# Side-chain swaps in a minibinder for a PAS fold-containing protein

The target is a PAS fold-containing protein from Cytophagales.

Target sequence: MEVNAQQQLLKLLPLFHRSPVAMARVDAQGFIHQLNPKAVQLMMPMVAHLGLSGDNLLDTLTGFLPSVGRAVTNFKPEFGMIIEQEPYRIRLMIDSTLIERQFSLTVEKISSDSLLIFFEDLTDLLTKVNLLHQRS

Starting binder: MAKLIKRLFKDLIEIFKKYGIKIGKDDEFIFQLFDDLFDELAEKIEILENPEKLSEEEEDKVIDEFLKDAKIFVEERVKEFKAKQQ

In silico complex, binder last:
């Protein structure tokens, strides 16, 4: 059973690692237990901008979006959707370069001490939508 | 996993500064680099995702080994990237 499960996990790693959606599992305090490369990529400029250590995804997100911290803290049920595909905009200045990103954020409580966090960078999509609107 | 991510961000930001890799400008390279890094070191990542089977000392050793391998991997790719820009 363990050998077969490990082989199945290795087959699923590319799906998790190649996902265009950042995915992470954190504990109730926001400390990271799992994340895919997209999550690392999107977190790096936020961590650099805030000067945070990067080990806590909720702290990182809350540093730009205080309402995320409040939503998680105020969610009483043992499981369920805390934030469901809510759009957010973040502006960063790194090395005199303005970086603007727009995200769709989802936060789901799956147990008393575990959260799933999904965030999708909408910046490129919204740029393409604006170009299509201008030409129509 | 939190311990790993904390140290990984610190180390990679230092390497990017050392070789002039610009977050925000070189993102296509940076994104591919992370994809390749996680594929290369997938087994160590899986071990660190299940830390309850490790003593604190064993976890720290795996983290140290991961970061050693990651820095070599990243520096090699960063040097190749900068060489191609010349």
């Amino acid at each position: 059973m363990e050998v077969n499960a490990q082989q199945q996990l290795l087959k699923l790693l590319p799906l998790f690692h190649r996902s265009p959606v950042a995915m992470a599992r954190v504990d109730a305090q926001g400390f990271i237990h799992q994340l895919n490369p997209k999550a690392v990529q999107l977190m790096m400029p936020m961590v650099a901008h805030l000067g945070l250590s990067g080990d806590n995804l909720l702290d990182t997100l809350t540093g730009f979006l205080p309402s995320v911290g409040r939503a998680v803290t105020n969610f009483k049920p043992e499981f369920g959707m805390i934030i469901e595909q809510e759009p957010y905009r973040i502006r960063l200045m790194i090395d005199s370069t303005l970086i603007e990103r727009q995200f769709s954020l989802t936060v789901e409580k799956i147990s008393s001490d575990s959260l799933l966090i999904f965030f999708e960078d909408l910046t490129d999509l919204l740029t393409k939508v604006n170009l299509l609107h201008q030409r129509s | 996993m939190a311990k790993l991510i904390k140290r990984l961000f610190k180390d990679l930001i230092e390497i990017f500064k050392k070789y002039g890799i610009k977050i925000g400008k070189d993102d296509e390279f940076i994104f591919q680099l992370f994809d390749d890094l996680f594929d290369e070191l997938a087994e160590k990542i899986e071990i660190l995702e299940n830390p309850e089977k490790l003593s604190e000392e064993e976890e720290d050793k795996v983290i140290d080994e991961f970061l050693k391998d990651a820095k070599i991997f990243v520096e090699e790719r960063v040097k190749e990237f900068k060489a191609k820009q010349q």

Every structure and outcome described here is computed rather than measured.

## Design 1: F31E+F38Y

F31E+F38Y leaves predicted binding about level with the starting binder, which remains the parent sequence. In the binder's second helix, F31 originally meets target Q41, and F38 rests against target P37 and V40. The variant cannot be placed reliably, so its contacts are unknown.

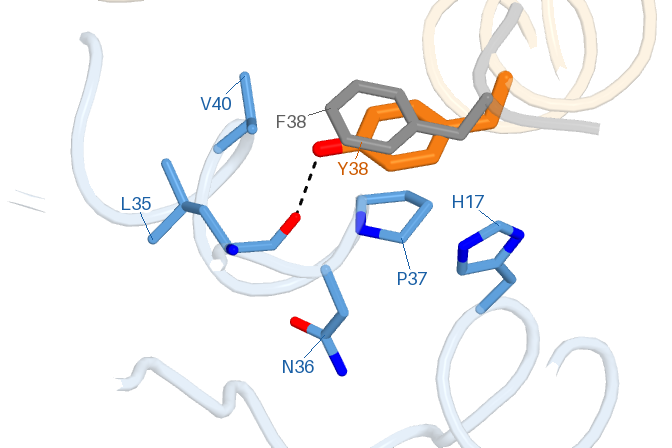
Binder swap F38Y, with the old side chain gray, the new one orange, and target H17, L35, N36, P37 and V40 blue. Each close-up shows one of several predicted models, with close polar atoms joined by dashes; the text goes by what most predictions agree on, which may be fewer bonds.

## Design 2: I13F+F38Y

I13F+F38Y is predicted to boost binding and becomes the parent sequence. In the binder's first helix, I13 only grazes target M44 and A48, whereas the larger F13 packs against both and V47. Binder Y38 keeps target P37 and V40, adds H17, L35 and N36, and hydrogen-bonds to the L35 backbone. Either swap could account for the gain.

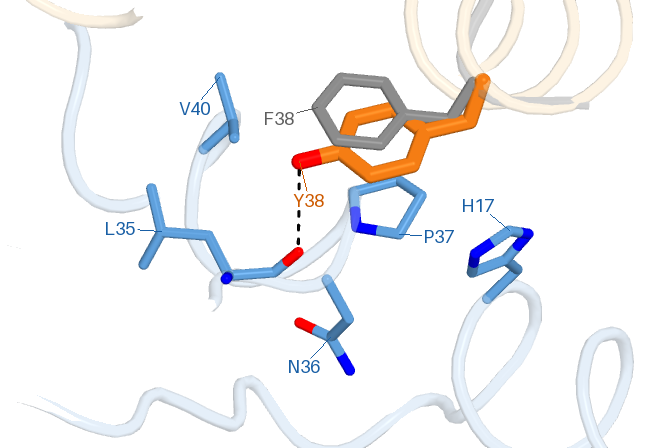
Binder swap F38Y beside target H17, L35, N36, P37 and V40.

## Design 3: F13Y+D27E

F13Y+D27E is predicted to be tolerated, without benefit, and is not carried forward. Binder Y13 hydrogen-bonds to the backbone of target M44 and A48 but gives up V47, while binder E27 preserves the salt bridge to target R101. The new polar contacts may simply offset lost packing.

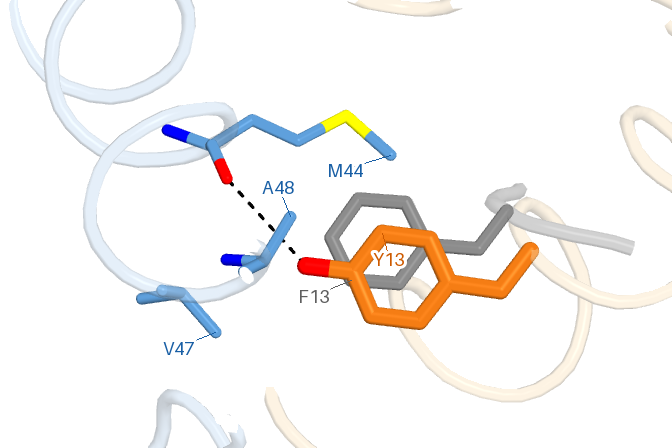
Binder swap F13Y with target M44, V47 and A48.

## Design 4: F31E

With F31E, predicted binding is essentially unchanged, and the parent sequence stays. The binder's ring lies against target K38 and Q41; glutamate keeps Q41 and forms a salt bridge with K38. Charge pairing appears able to substitute for aromatic packing here.

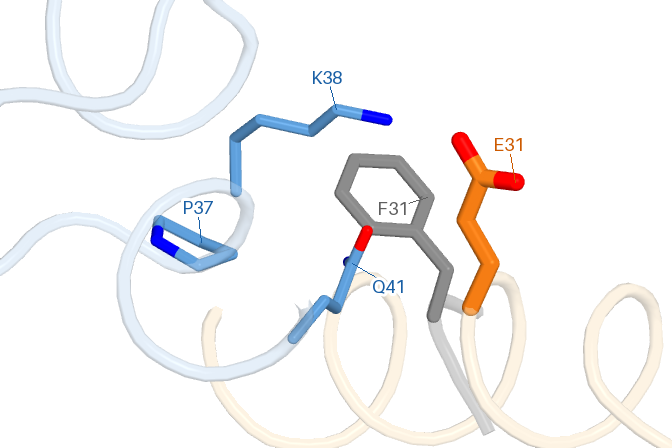
Binder swap F31E with target P37, K38 and Q41.

## Design 5: F9V

F9V is predicted to be severely damaging and is dropped. Binder F9, in the first helix, spans a nonpolar patch of target V40, M43, M44, V47 and G54. The variant has no dependable modelled position, but valine is probably too short to cover that surface.

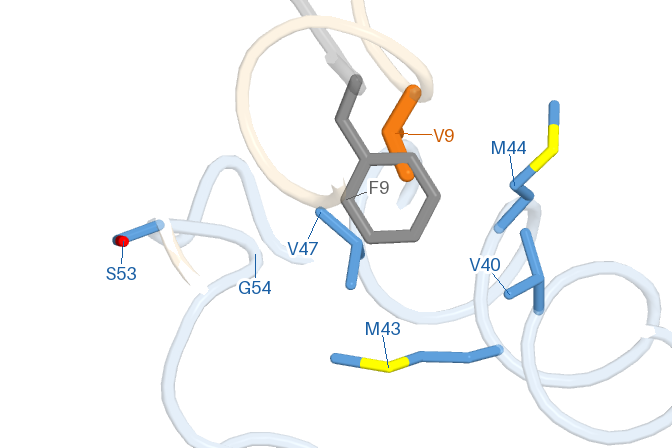
Binder swap F9V among target V40, M43, M44, V47 and G54.

## Design 6: A2L+Y38A

A2L+Y38A brings a large predicted loss, so the parent sequence stands. Binder A2 touches target F31 and shares a backbone hydrogen bond with target I32, while binder Y38 covers the surface around target P37. The variant's placement is uncertain. Leucine may crowd its site, alanine may leave a gap, or both.

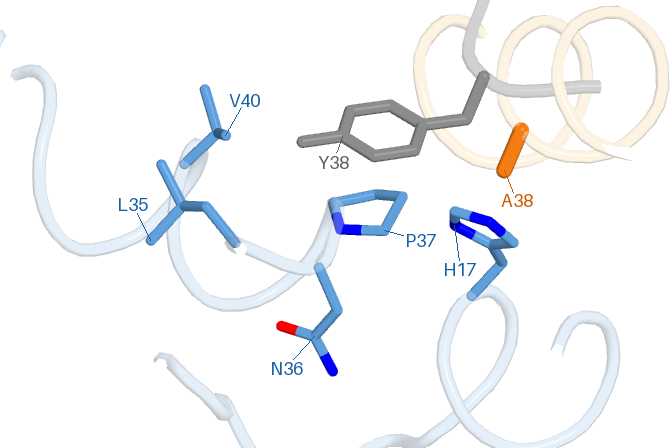
Binder swap Y38A with target H17, L35, N36, P37 and V40.

## Design 7: D35V

Predicted binding is much stronger with D35V, which joins the parent sequence. In the binder's second helix, D35 scarcely reaches target H17 and P37. Valine settles against target R18 and P37, and binder F31 and F34 now reach that proline too. A nonpolar side chain likely suits the proline ring and arginine's hydrocarbon stem better than a carboxylate, which is costly to remove from water.

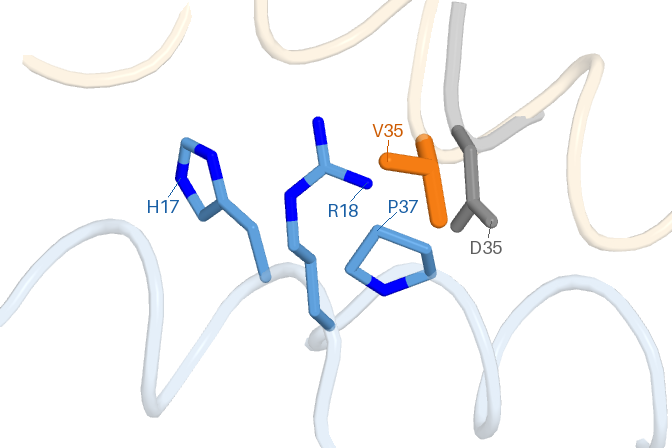
Binder swap D35V with target H17, R18 and P37.

## Design 8: M1S+Q32L

M1S+Q32L is predicted to diminish binding and is set aside. The binder's terminal M1 lies along target I32 and H33, which serine only brushes. Binder Q32 has a marginal contact with target R18, and leucine finds no lasting partner. Lost methionine packing is a plausible cause, though the swaps are not separated.

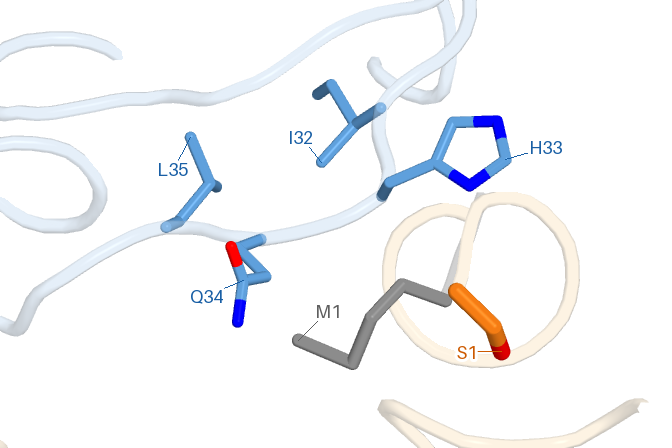
Binder swap M1S with target I32, H33, Q34 and L35.

## Design 9: I5M+Y38F

I5M+Y38F is predicted to be advantageous, and both swaps carry forward. Binder M5, in the first helix, retains target I32 and L35 and extends to V40. Binder F38 gives up target L35, including the hydrogen bond, but holds H17, N36, P37 and V40. The hydroxyl seems dispensable here and methionine's reach may help, although neither swap can be credited alone.

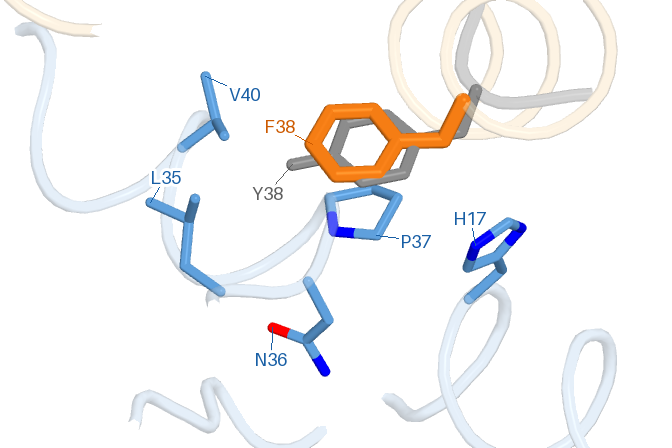
Binder swap Y38F with target H17, L35, N36, P37 and V40.

## Design 10: D27L+F31K

D27L+F31K is predicted to destabilize the complex sharply and is not kept. Binder position 27 retains its backbone hydrogen bond to target Q41. Binder F31 covers target R18, P37, K38 and Q41, but lysine keeps only Q41. Reduced packing and a positive charge near basic target residues may both contribute, as may losing the binder's aspartate.

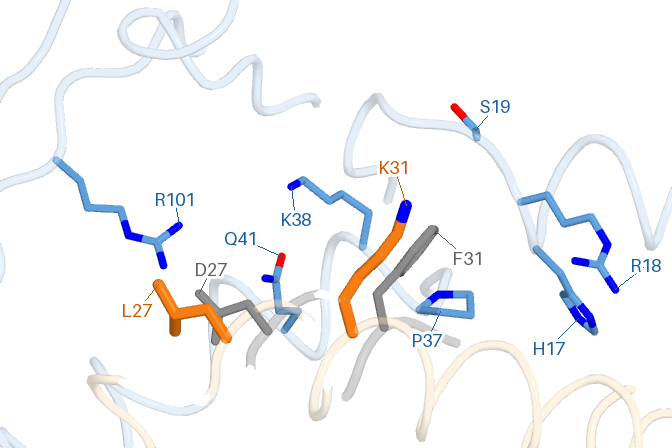
Binder swaps F31K and D27L with target R18, P37, K38, Q41 and R101.

## Design 11: F16L+K22E

F16L+K22E gives a predicted loss, leaving the parent sequence in place. Binder L16 still meets target M44, while the loop swap K22E removes a faint contact with target D95. A smaller side chain over the methionine, or repulsion between the acids, could be responsible.

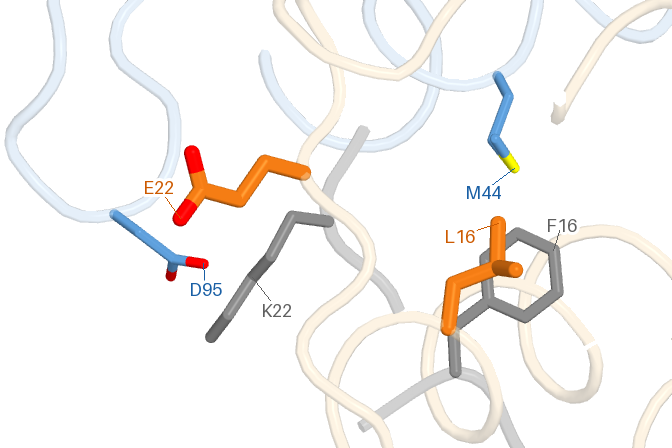
Binder swaps F16L and K22E with target M44 and D95.

## Design 12: F31V

With F31V, predicted binding is weaker, so phenylalanine stays. Valine retains target K38 and Q41 but misses R18 and P37, and binder D27 loses its backbone hydrogen bond to target Q41. Since the longer glutamate is tolerated in an earlier parent sequence, reach or charge pairing may matter more than hydrophobicity alone.

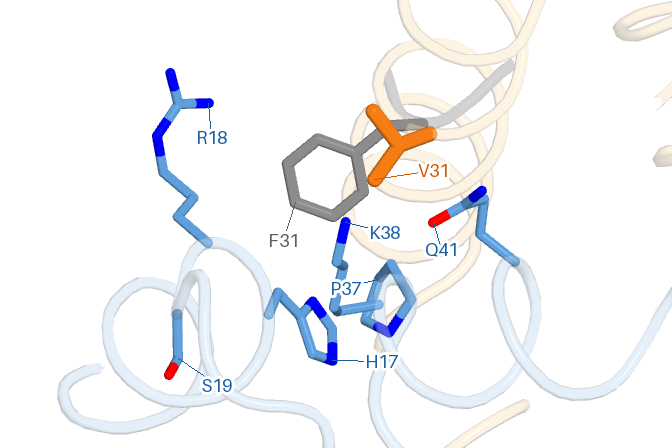
Binder swap F31V with target R18, P37, K38 and Q41.

## Design 13: K6L+F16Y

K6L+F16Y is predicted to be damaging and is discarded. Binder L6 keeps target S53 and adds D55. Binder Y16 stays on target M44, but binder I23 and F34 lose touch with that methionine. Disturbed packing there, or leucine beside a charged aspartate, might explain the result.

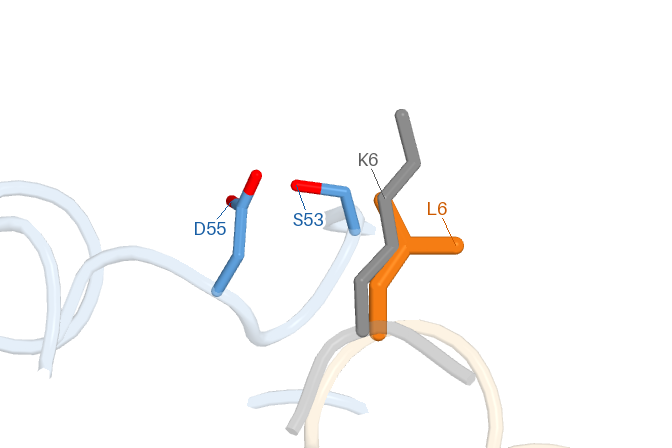
Binder swap K6L with target S53 and D55.

## Design 14: F38L+E49Q

For F38L+E49Q, the predicted loss is large, and neither swap is retained. Binder L38 holds target H17 and P37 but no longer reaches N36 or V40. Farther along the second helix, binder Q49 touches target Q34 without the hydrogen bond that glutamate makes. Both losses may count.

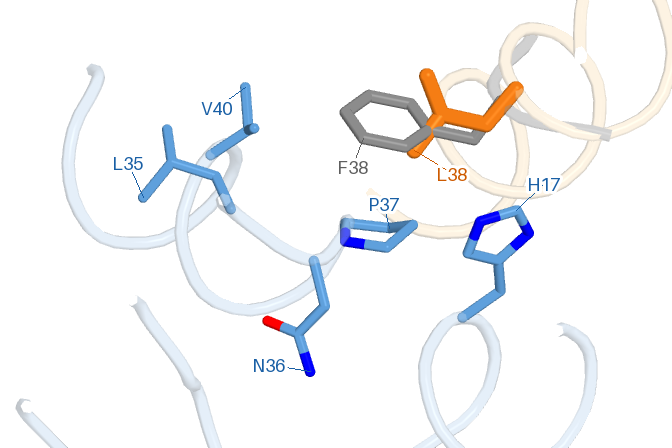
Binder swap F38L with target H17, L35, N36, P37 and V40.

## Design 15: F16S+F38D

F16S+F38D is predicted to diminish binding greatly, and the parent sequence holds. Small polar groups replace the binder rings that cover target M44 and the area around target P37 and V40. No trustworthy arrangement emerges for the variant, so lost nonpolar packing is only a likely explanation.

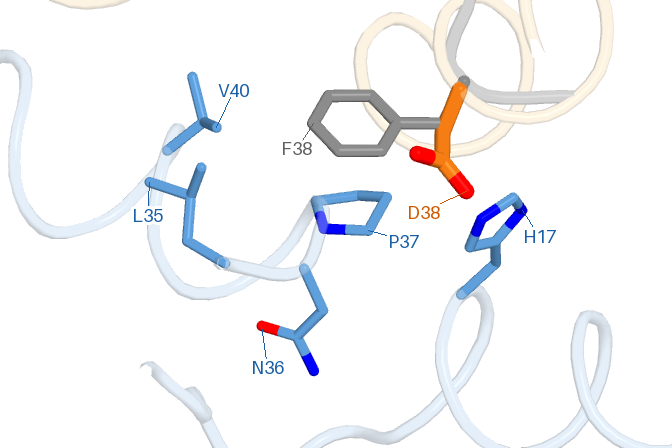
Binder swap F38D, overlaid on the parent sequence's pose, with target H17, L35, N36, P37 and V40.

## Design 16: M1W+D39A

M1W+D39A makes predicted binding far weaker and goes no further. Binder W1 keeps target I32 and H33 and adds a hydrogen bond to the H33 backbone, but binder M5 loses target I32. In the second helix, alanine removes binder D39's hydrogen bond to target H17. That loss or tryptophan's bulk may outweigh the new bond.

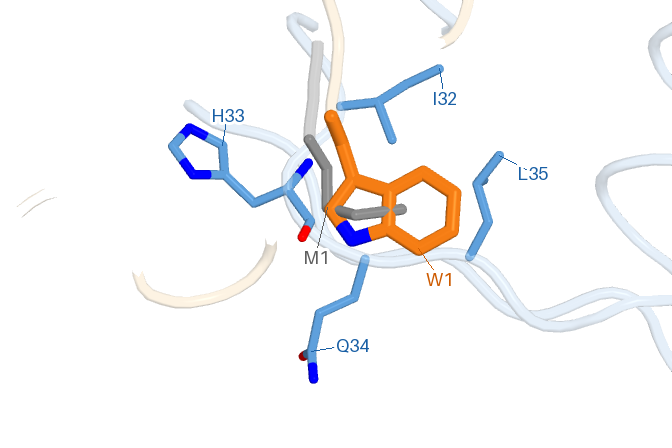
Binder swap M1W with target I32, H33, Q34 and L35.

## Design 17: M1Y+E49T

M1Y+E49T is predicted to destabilize the complex markedly and is not adopted. Binder Y1 keeps methionine's partners, adds target Q34 and hydrogen-bonds to the backbone of target L35. Binder T49 still touches target Q34 but lacks glutamate's hydrogen bond. Design 14 also loses this bond, suggesting that it matters, though neither design isolates it.

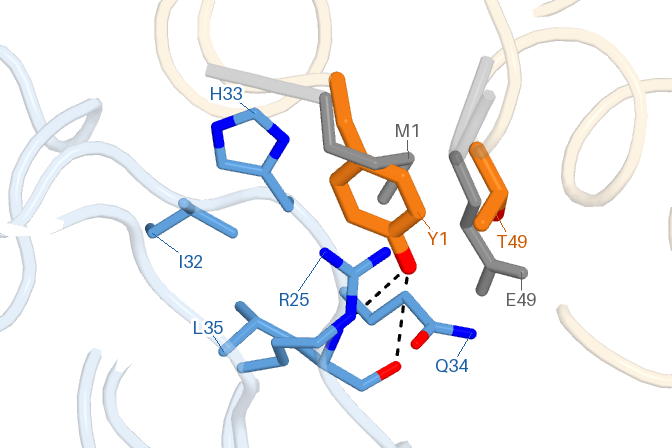
Binder swaps M1Y and E49T with target R25, I32, H33, Q34 and L35.

## What the predictions favor

The best-ranked binder is design 9. It differs from the start by I5M+I13F+D35V, and its predicted binding is far stronger, with a confidently modelled interface.

Final binder: MAKLMKRLFKDLFEIFKKYGIKIGKDDEFIFQLFVDLFDELAEKIEILENPEKLSEEEEDKVIDEFLKDAKIFVEERVKEFKAKQQ

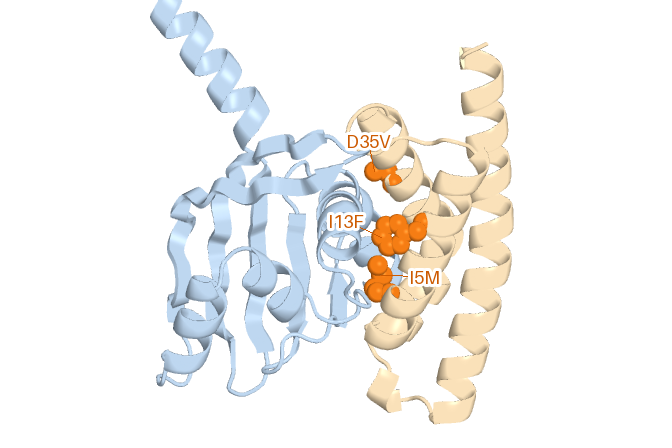
The whole final complex, with the target pale blue, the binder pale orange, and side chains that differ from the start as orange spheres.

The predictions favor broad nonpolar coverage of the target from P37 to A48. On the binder's first helix, that means aromatic rings at 9, 13 and 16 around target M44, with the clearest evidence for F9, and a long, flexible M5 reaching target V40. On the second helix, they favor valine over aspartate at 35, phenylalanine or tyrosine at 38, and phenylalanine at 31, where glutamate is also tolerated before D35V.

Paired swaps give more tentative support for keeping binder M1 against target I32 and H33, and binder D39 and E49 as hydrogen-bond partners for target H17 and Q34, respectively.

The predictions argue against replacing interface rings with small side chains, and probably against lysine near target R18 and K38. Extra hydrogen bonds to the target backbone bring no dependable predicted gain when other contacts are lost along the way.